# Side-chain swaps in a nanobody against an HI0074 family nucleotidyltransferase subunit

Target, the HI0074 family nucleotidyltransferase substrate-binding subunit from Bacillaceae (possibly a single domain): MNDIIRDAAIQRFEFTFEASWKAAKQYLFDIEGLDIGSPKGVIRSSREVGLLSDDETILALKMVDHRNLTVYTYNEELSIEIFQQLTNYLDLIGKWLKQIKERC

Starting nanobody (VHH, 114 residues): QVQLVESGGGLVQAGGSLRLSCAASGSISSDDAMGWYRQAPGKQRELVAAIITLDTTVYADSVKGRFTLSRDNAKNTVYLQMNSLKPEDTAVYYCNVNGDGNYWGQGTQVTVSS

Computed backbone of the complex, before any changes:
Amino acid sequence: MNDIIRDAAIQRFEFTFEASWKAAKQYLFDIEGLDIGSPKGVIRSSREVGLLSDDETILALKMVDHRNLTVYTYNEELSIEIFQQLTNYLDLIGKWLKQIKERC
Amino acid sequence: QVQLVESGGGLVQAGGSLRLSCAASGSISSDDAMGWYRQAPGKQRELVAAIITLDTTVYADSVKGRFTLSRDNAKNTVYLQMNSLKPEDTAVYYCNVNGDGNYWGQGTQVTVSS
Repeated sequence: MNDIIRDAAIQRFEFTFEASWKAAKQYLFDIEGLDIGSPKGVIRSSREVGLLSDDETILALKMVDHRNLTVYTYNEELSIEIFQQLTNYLDLIGKWLKQIKERC
Repeated sequence: QVQLVESGGGLVQAGGSLRLSCAASGSISSDDAMGWYRQAPGKQRELVAAIITLDTTVYADSVKGRFTLSRDNAKNTVYLQMNSLKPEDTAVYYCNVNGDGNYWGQGTQVTVSS
């Protein structure tokens, strides 16, 4: 796998992740009346209100952990692992945002 | 809320070993990330080792093969075994728990003399 292409894909994921959990945070505040201040909190509340299934919630929590780790390290093995998961994470985000859109 | 109790830091000669421990208590989920970060003077805080969701362990490249992170789930305690210590490992080491909140310990000094 080309390191430059992998690193670029992970950077785009990081941006997409930030936009997505903040969109979910806004939905929870505007529609559900919940004021949640952290990505994992938003994900767990998304499960509670039916935006995510149990399995999707577990994957989303791992996604947050991967995103948080990229703040503190550049690590080739971590970058490879995240890249291998990128399709699953982007599919998850797509489903999550679709559920939000359908309820607005 | 989460309370963190760190121990095990100190002064050691190069090539020596130390074992850090961090006991977490309070509102903790089995999915919460737990680990160690460090900050040397004039540098940014960096990952040393963390156990994340689904029990995946991640190490910084600079410590692989020398440091081992383990967890006692019954005690919500993580241990960092630091072997073959080098002067560049000198830093304040911080325990971190990241779940519904992001919690940091007070830090423990590790000093490796040449």

The site was mostly helical. On the target, it ran from basic K40 and R44, across a stretch bearing I58, L61, K62, D65 and L69, to a loop carrying Y72 and N75, with E77 and L78 just beyond. The binder's CDR1 and CDR3 met the basic patch, CDR2 lay along the middle stretch, and framework residues covered target Y72.

All structures and binding effects here were computed, and none has been tested experimentally. Numbering is sequential along each chain, with no antibody scheme. Swaps are always in the binder, and "the template" means the best design up to that point.

## A33S and T53P

What A33S with T53P did to predicted binding was improve it. In CDR1, A33 had only grazed the target, whereas the serine hydroxyl hydrogen-bonded to target D65. In CDR2, proline gave up threonine's hydrogen bonds to D65 but packed against it, along with target L61 and K62. Neighboring binder I52 and L54 also gained packing. Either swap could have been responsible, and both entered the template.

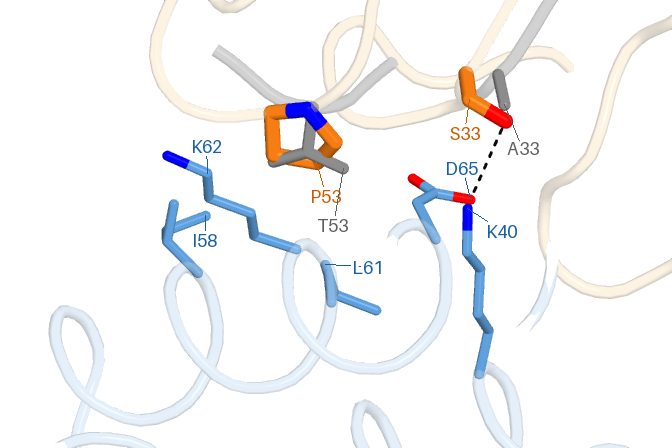
T53P and A33S beside target K40, L61, K62 and D65, with old side chains gray, new ones orange and target residues blue. Here and below, any dashes link polar atoms that lie close in one sampled model; the discussion ignores those that don't recur across predictions.

## S29F, D31T and T57I

The model suggested that S29F, D31T and T57I together raised affinity. In CDR1, F29 packed against target R44, which serine had hardly reached, and T31 added a hydrogen bond to R44 while staying on target L61. Aromatic rings pair well with arginine's flat guanidinium group, which may have helped. CDR2 position 57 had no stable contact either way. All three were carried forward.

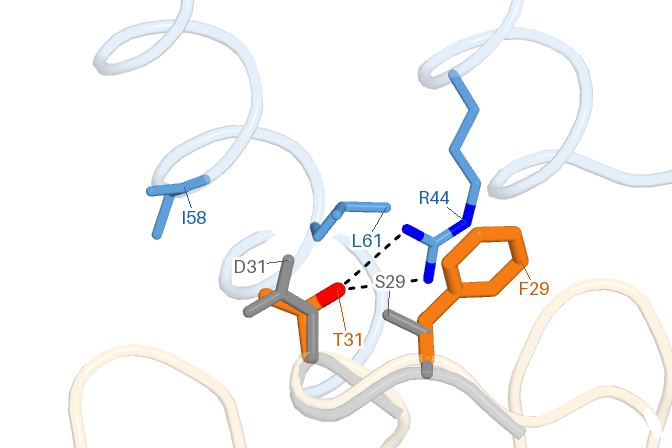
D31T and S29F with target R44, I58 and L61.

## P53I and Y59T

The P53I/Y59T mutant was a drop, predicted to bind worse than the template. Isoleucine reached target I58, but binder S33 lost its hydrogen bond to target D65, and binder I52 came off target K62 and H66. CDR2 position 59 kept its backbone bond to target N75. The branched side chain at 53 may have unsettled its neighbors.

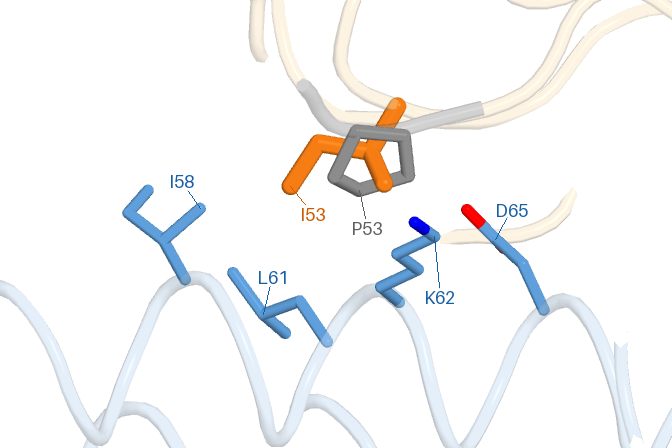
P53I with target I58, L61, K62 and D65.

## T31L, L54P and G99Y

With T31L, L54P and G99Y, predicted affinity decreased sharply. Leucine could not replace threonine's hydrogen bond to target R44. P54 lost leucine's grip on target I58 and K62, and binder P53 lost its packing too. Y99 in CDR3 gained contact with R44, but that apparently did not offset the loosened CDR2.

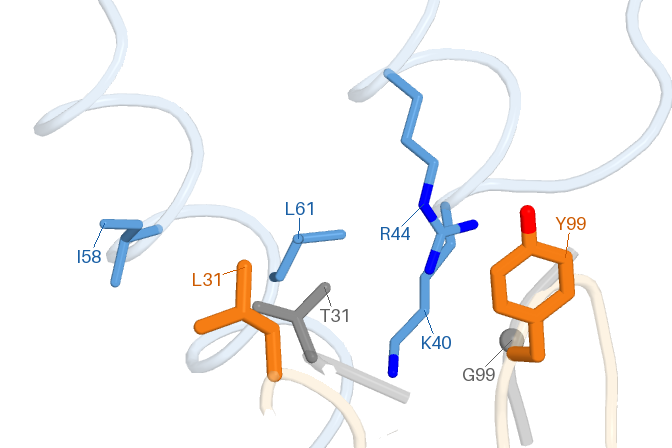
T31L and G99Y with target K40, R44, I58 and L61.

## L54Y and D100R

The takeaway for L54Y with D100R was that predicted binding deteriorated badly. The mutant could not be placed reliably, so its contacts are unknown. In the template, L54 sat on target I58 and K62, while CDR3's D100 formed a salt bridge with target R44 and hydrogen bonds to target S38 and G41. Reversing that charge beside an arginine was a plausible problem, though the tyrosine may have contributed.

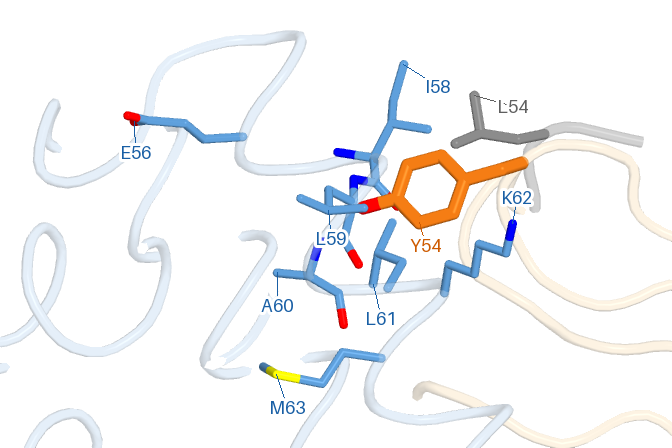
L54Y, laid onto the template's pose, near target I58, L59, L61 and K62.

## L54Y, T56N and V58I

The modeled interaction of the L54Y/T56N/V58I mutant lost a great deal of strength. Within CDR2, Y54 kept target I58 but left K62, and N56 lost threonine's hydrogen bond and packing with that lysine. The isoleucine at binder 58 only brushed target L69 and L78, where valine had packed. Binder D55 picked up a salt bridge to K62, which seemingly could not replace the close fit.

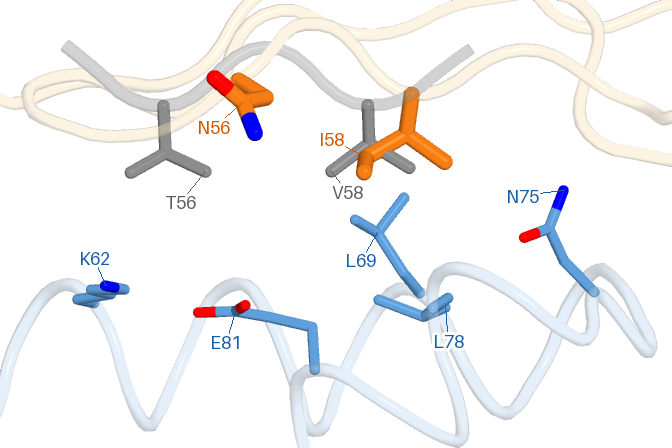
V58I and T56N with target K62, L69, L78 and E81.

## T56F, Y59H and N98W

T56F, Y59H and N98W together greatly reduced predicted binding. F56 traded target K62 for packing on target E81, while H59 preserved the backbone bond to target N75. In CDR3, W98 reached target N68 and Y72 but lost asparagine's side-chain hydrogen bond to target K40. Aromatic bulk was probably a poor exchange for polar bonds to the lysines.

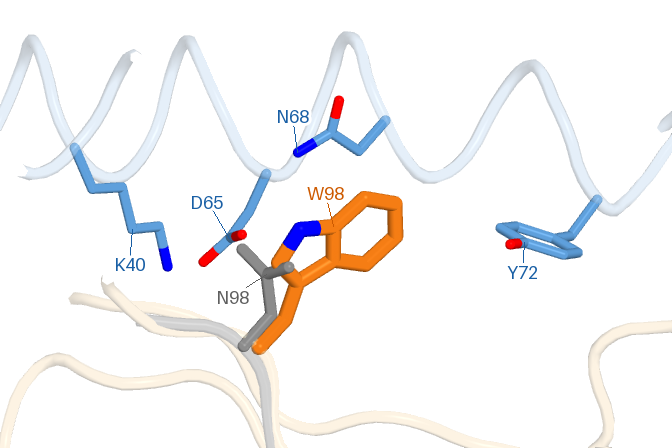
N98W with target K40, D65, N68 and Y72.

## F29W, P53L and N98Q

The model put affinity far lower with F29W, P53L and N98Q. W29 still lay against target R44, but L53 lost proline's snug seat on target L61, K62 and D65, and binder S33 let go of D65. Glutamine, one carbon longer than asparagine, bonded its side chain to target N68 instead of K40. Either loss could have mattered.

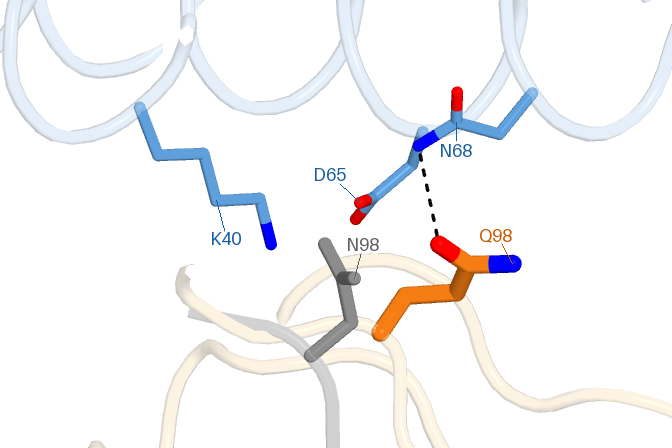
N98Q with target K40, D65 and N68.

## V58L and Y59D

The V58L/Y59D mutant was not kept, since it was expected to bind worse. Leucine covered target L69 and L78 as valine had. D59, however, lost the backbone bond to target N75 and put a negative charge near target E77, so repulsion was a likely cost. Binder N98 also lost its side-chain bond to target K40.

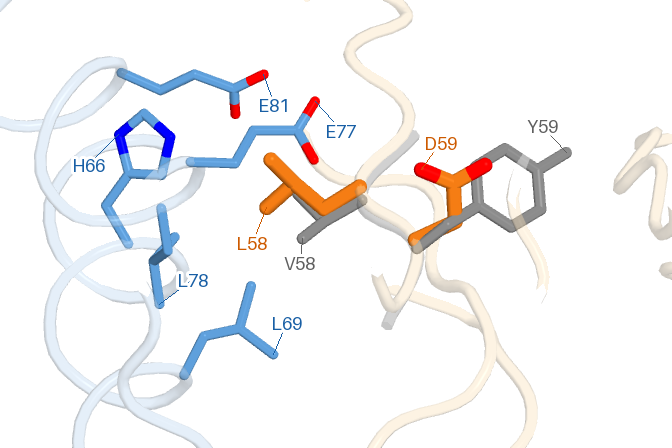
V58L and Y59D with target L69, E77 and L78.

## D32N, S33I and I52F

Predicted affinity fell steeply with D32N, S33I and I52F, and no trustworthy pose emerged. The swaps removed the charge behind D32's salt bridge to target R44 and the hydroxyl that bonded to target D65. They also enlarged a side chain already fitted against target K62, D65 and H66. Any of these might have been enough.

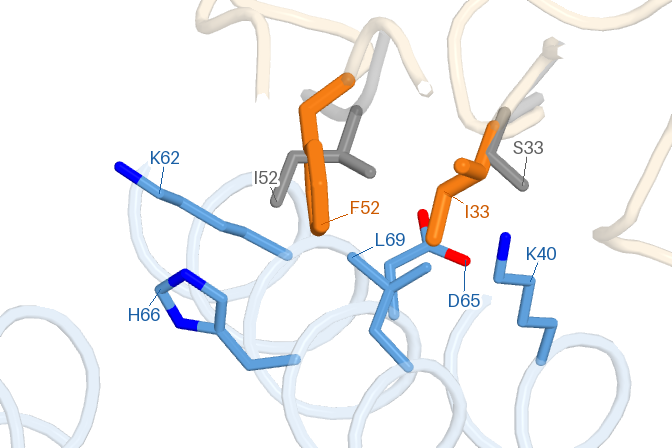
I52F and S33I, laid onto the template's pose, with target K40, K62, D65 and H66.

## P53V and G99P

For P53V with G99P, predicted binding held about steady. Valine stayed on target L61 and K62 and made a backbone hydrogen bond to D65, and binder S33 kept its own bond there. G99 had only skimmed target K40, so proline's lack of contact probably cost little. The template was unchanged.

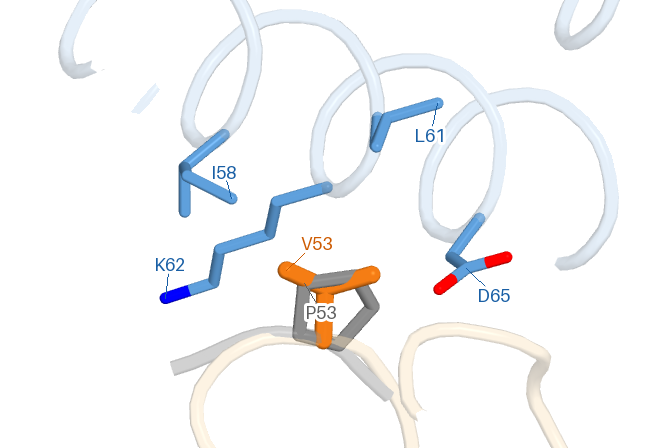
P53V with target I58, L61, K62 and D65.

## S33T and N98K

The S33T/N98K interaction came out much weaker in the model. T33 kept the hydrogen bond to target D65 and added packing. K98 reached target L69 but lost the side-chain bond to target K40, now a like-charged neighbor. Binder V58 and W104 also came off target L69 and Y72, respectively. The lysine looked the likelier cause, though it was not tested alone.

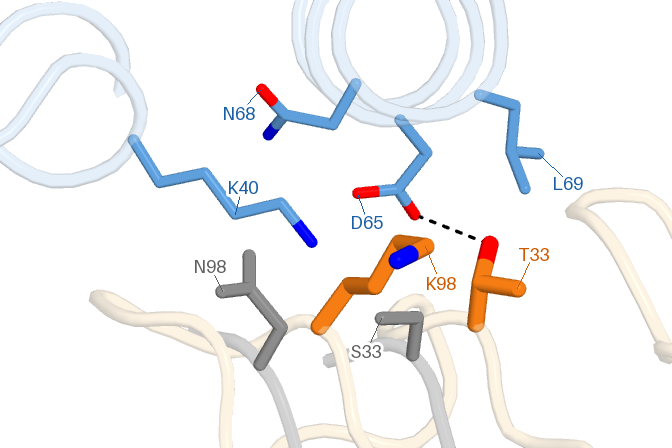
N98K and S33T with target K40, D65, N68 and L69.

## I52W and G99Q

What I52W with G99Q did to predicted binding was cut it severely. Tryptophan left target D65 and spread toward target L69, L78 and E81, while Q99 made a backbone bond to target K40. The pose shifted, pulling binder Y37 off target Y72 and binder L47 off L69. The larger ring may have gained contacts at the framework's expense.

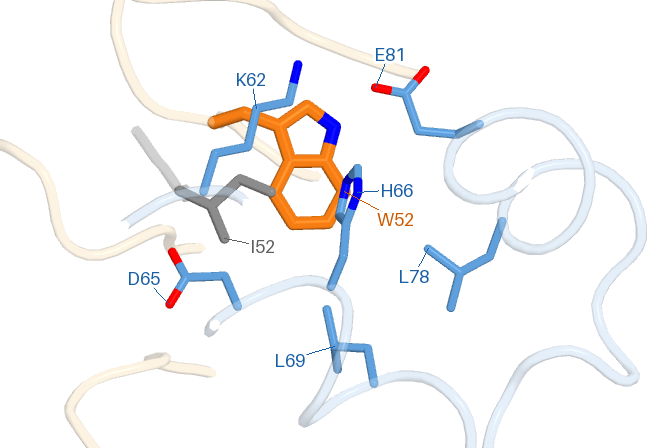
I52W with target K62, D65, H66, L69, L78 and E81.

## D55G and N102D

The model suggested that D55G with N102D left affinity higher than before. Neither position, in CDR2 and CDR3 respectively, held a stable target contact before or after. Elsewhere, framework D61 engaged target N75 and framework L47 settled on target Y72, while some CDR2 packing was lost. The contacts did not clearly explain the gain. Both swaps joined the template.

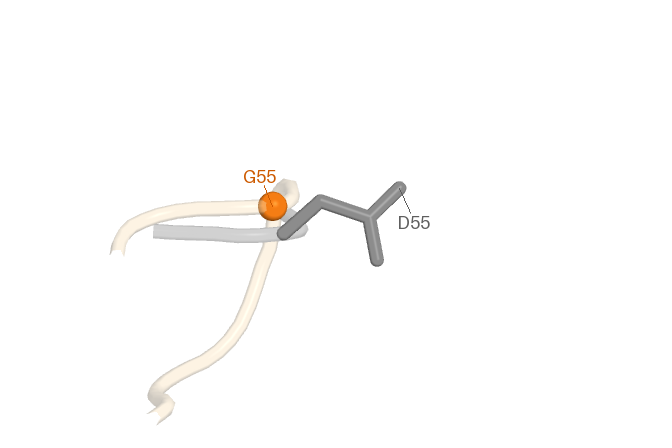
D55G, with no target residue close enough to draw.

## I52A, L54Y and V58A

The I52A/L54Y/V58A mutant was a drop, with far worse predicted binding. A52 lost isoleucine's packing on target K62, D65 and H66, although A58 still touched target L78. Y54 moved from target I58 toward H66, E81 and Q85, and binder S33 lost its bond to D65. Trimming the hydrophobic side chains may have let CDR2 slide out of place.

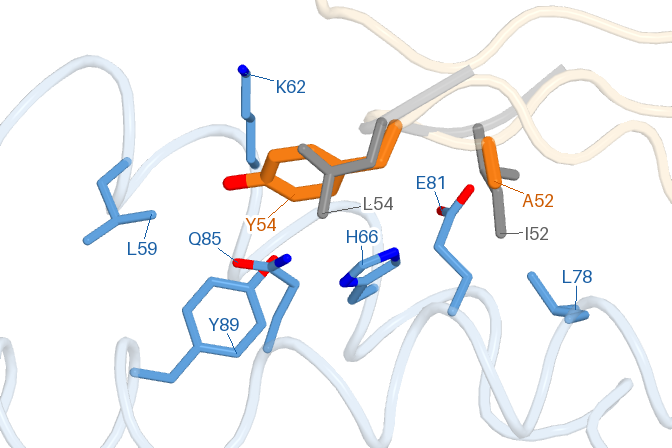
L54Y and I52A, with the template laid onto the mutant's pose, near target K62, H66, L78, E81 and Q85.

## P53A and G99D

With P53A and G99D, predicted affinity decreased. Alanine kept target L61 and K62 and added a backbone bond to D65, but binder S33 lost its D65 bond and binder T56 its packing on K62. D99 only grazed target K40 and R44, forming no salt bridge. Small shifts around CDR2 may explain the loss, and the template stood.

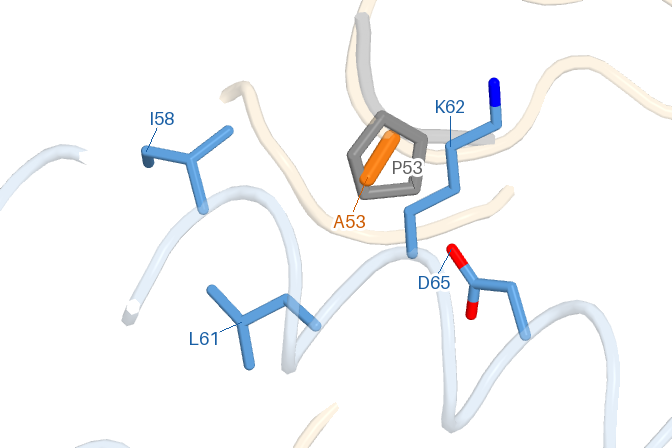
P53A with target I58, L61, K62 and D65.

## The resulting design and what the target wants

The best design overall carried S29F, D31T, A33S, T53P, D55G, T57I and N102D. It had a confidently modeled interface and was predicted to bind far better than the starting nanobody.

Final sequence: QVQLVESGGGLVQAGGSLRLSCAASGSIFSTDSMGWYRQAPGKQRELVAAIIPLGTIVYADSVKGRFTLSRDNAKNTVYLQMNSLKPEDTAVYYCNVNGDGDYWGQGTQVTVSS

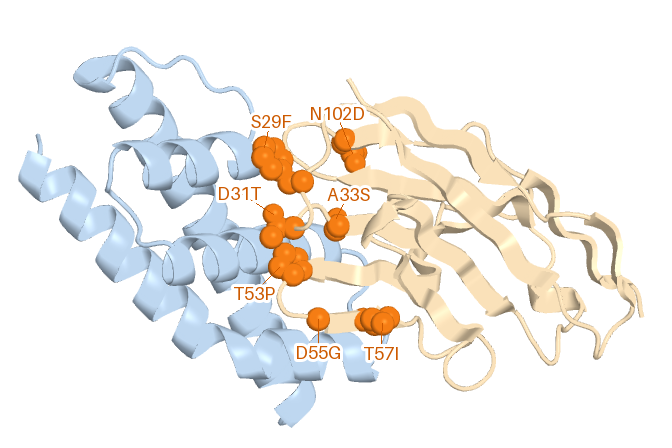
The whole final complex, with the target pale blue, the binder pale orange and side chains that differ from the start as orange spheres.

Because swaps always came in groups, preferences at single positions are inferences. At the target's basic patch, the predictions favored acidic binder residues at 32 and 100 and phenylalanine at 29, all against R44, with asparagine at 98 bonding to K40. Every mutant that replaced N98 fared much worse.

Along the middle stretch, they favored a small hydroxyl at binder 33 for target D65, and a close CDR2 fit across target I58, L61, K62 and H66. That meant isoleucine at 52, proline at 53 (valine seemed tolerable), leucine at 54 and threonine at 56. Farther along, binder V58 covered target L78, framework Y37 and L47 covered target Y72, and framework K64 paired with target E77.

The predictions argued against aromatics at binder 52, 54 and 56, positive charge at 98 or 100, and an acid at 59. New contacts generally did not pay when they came at the cost of these anchors.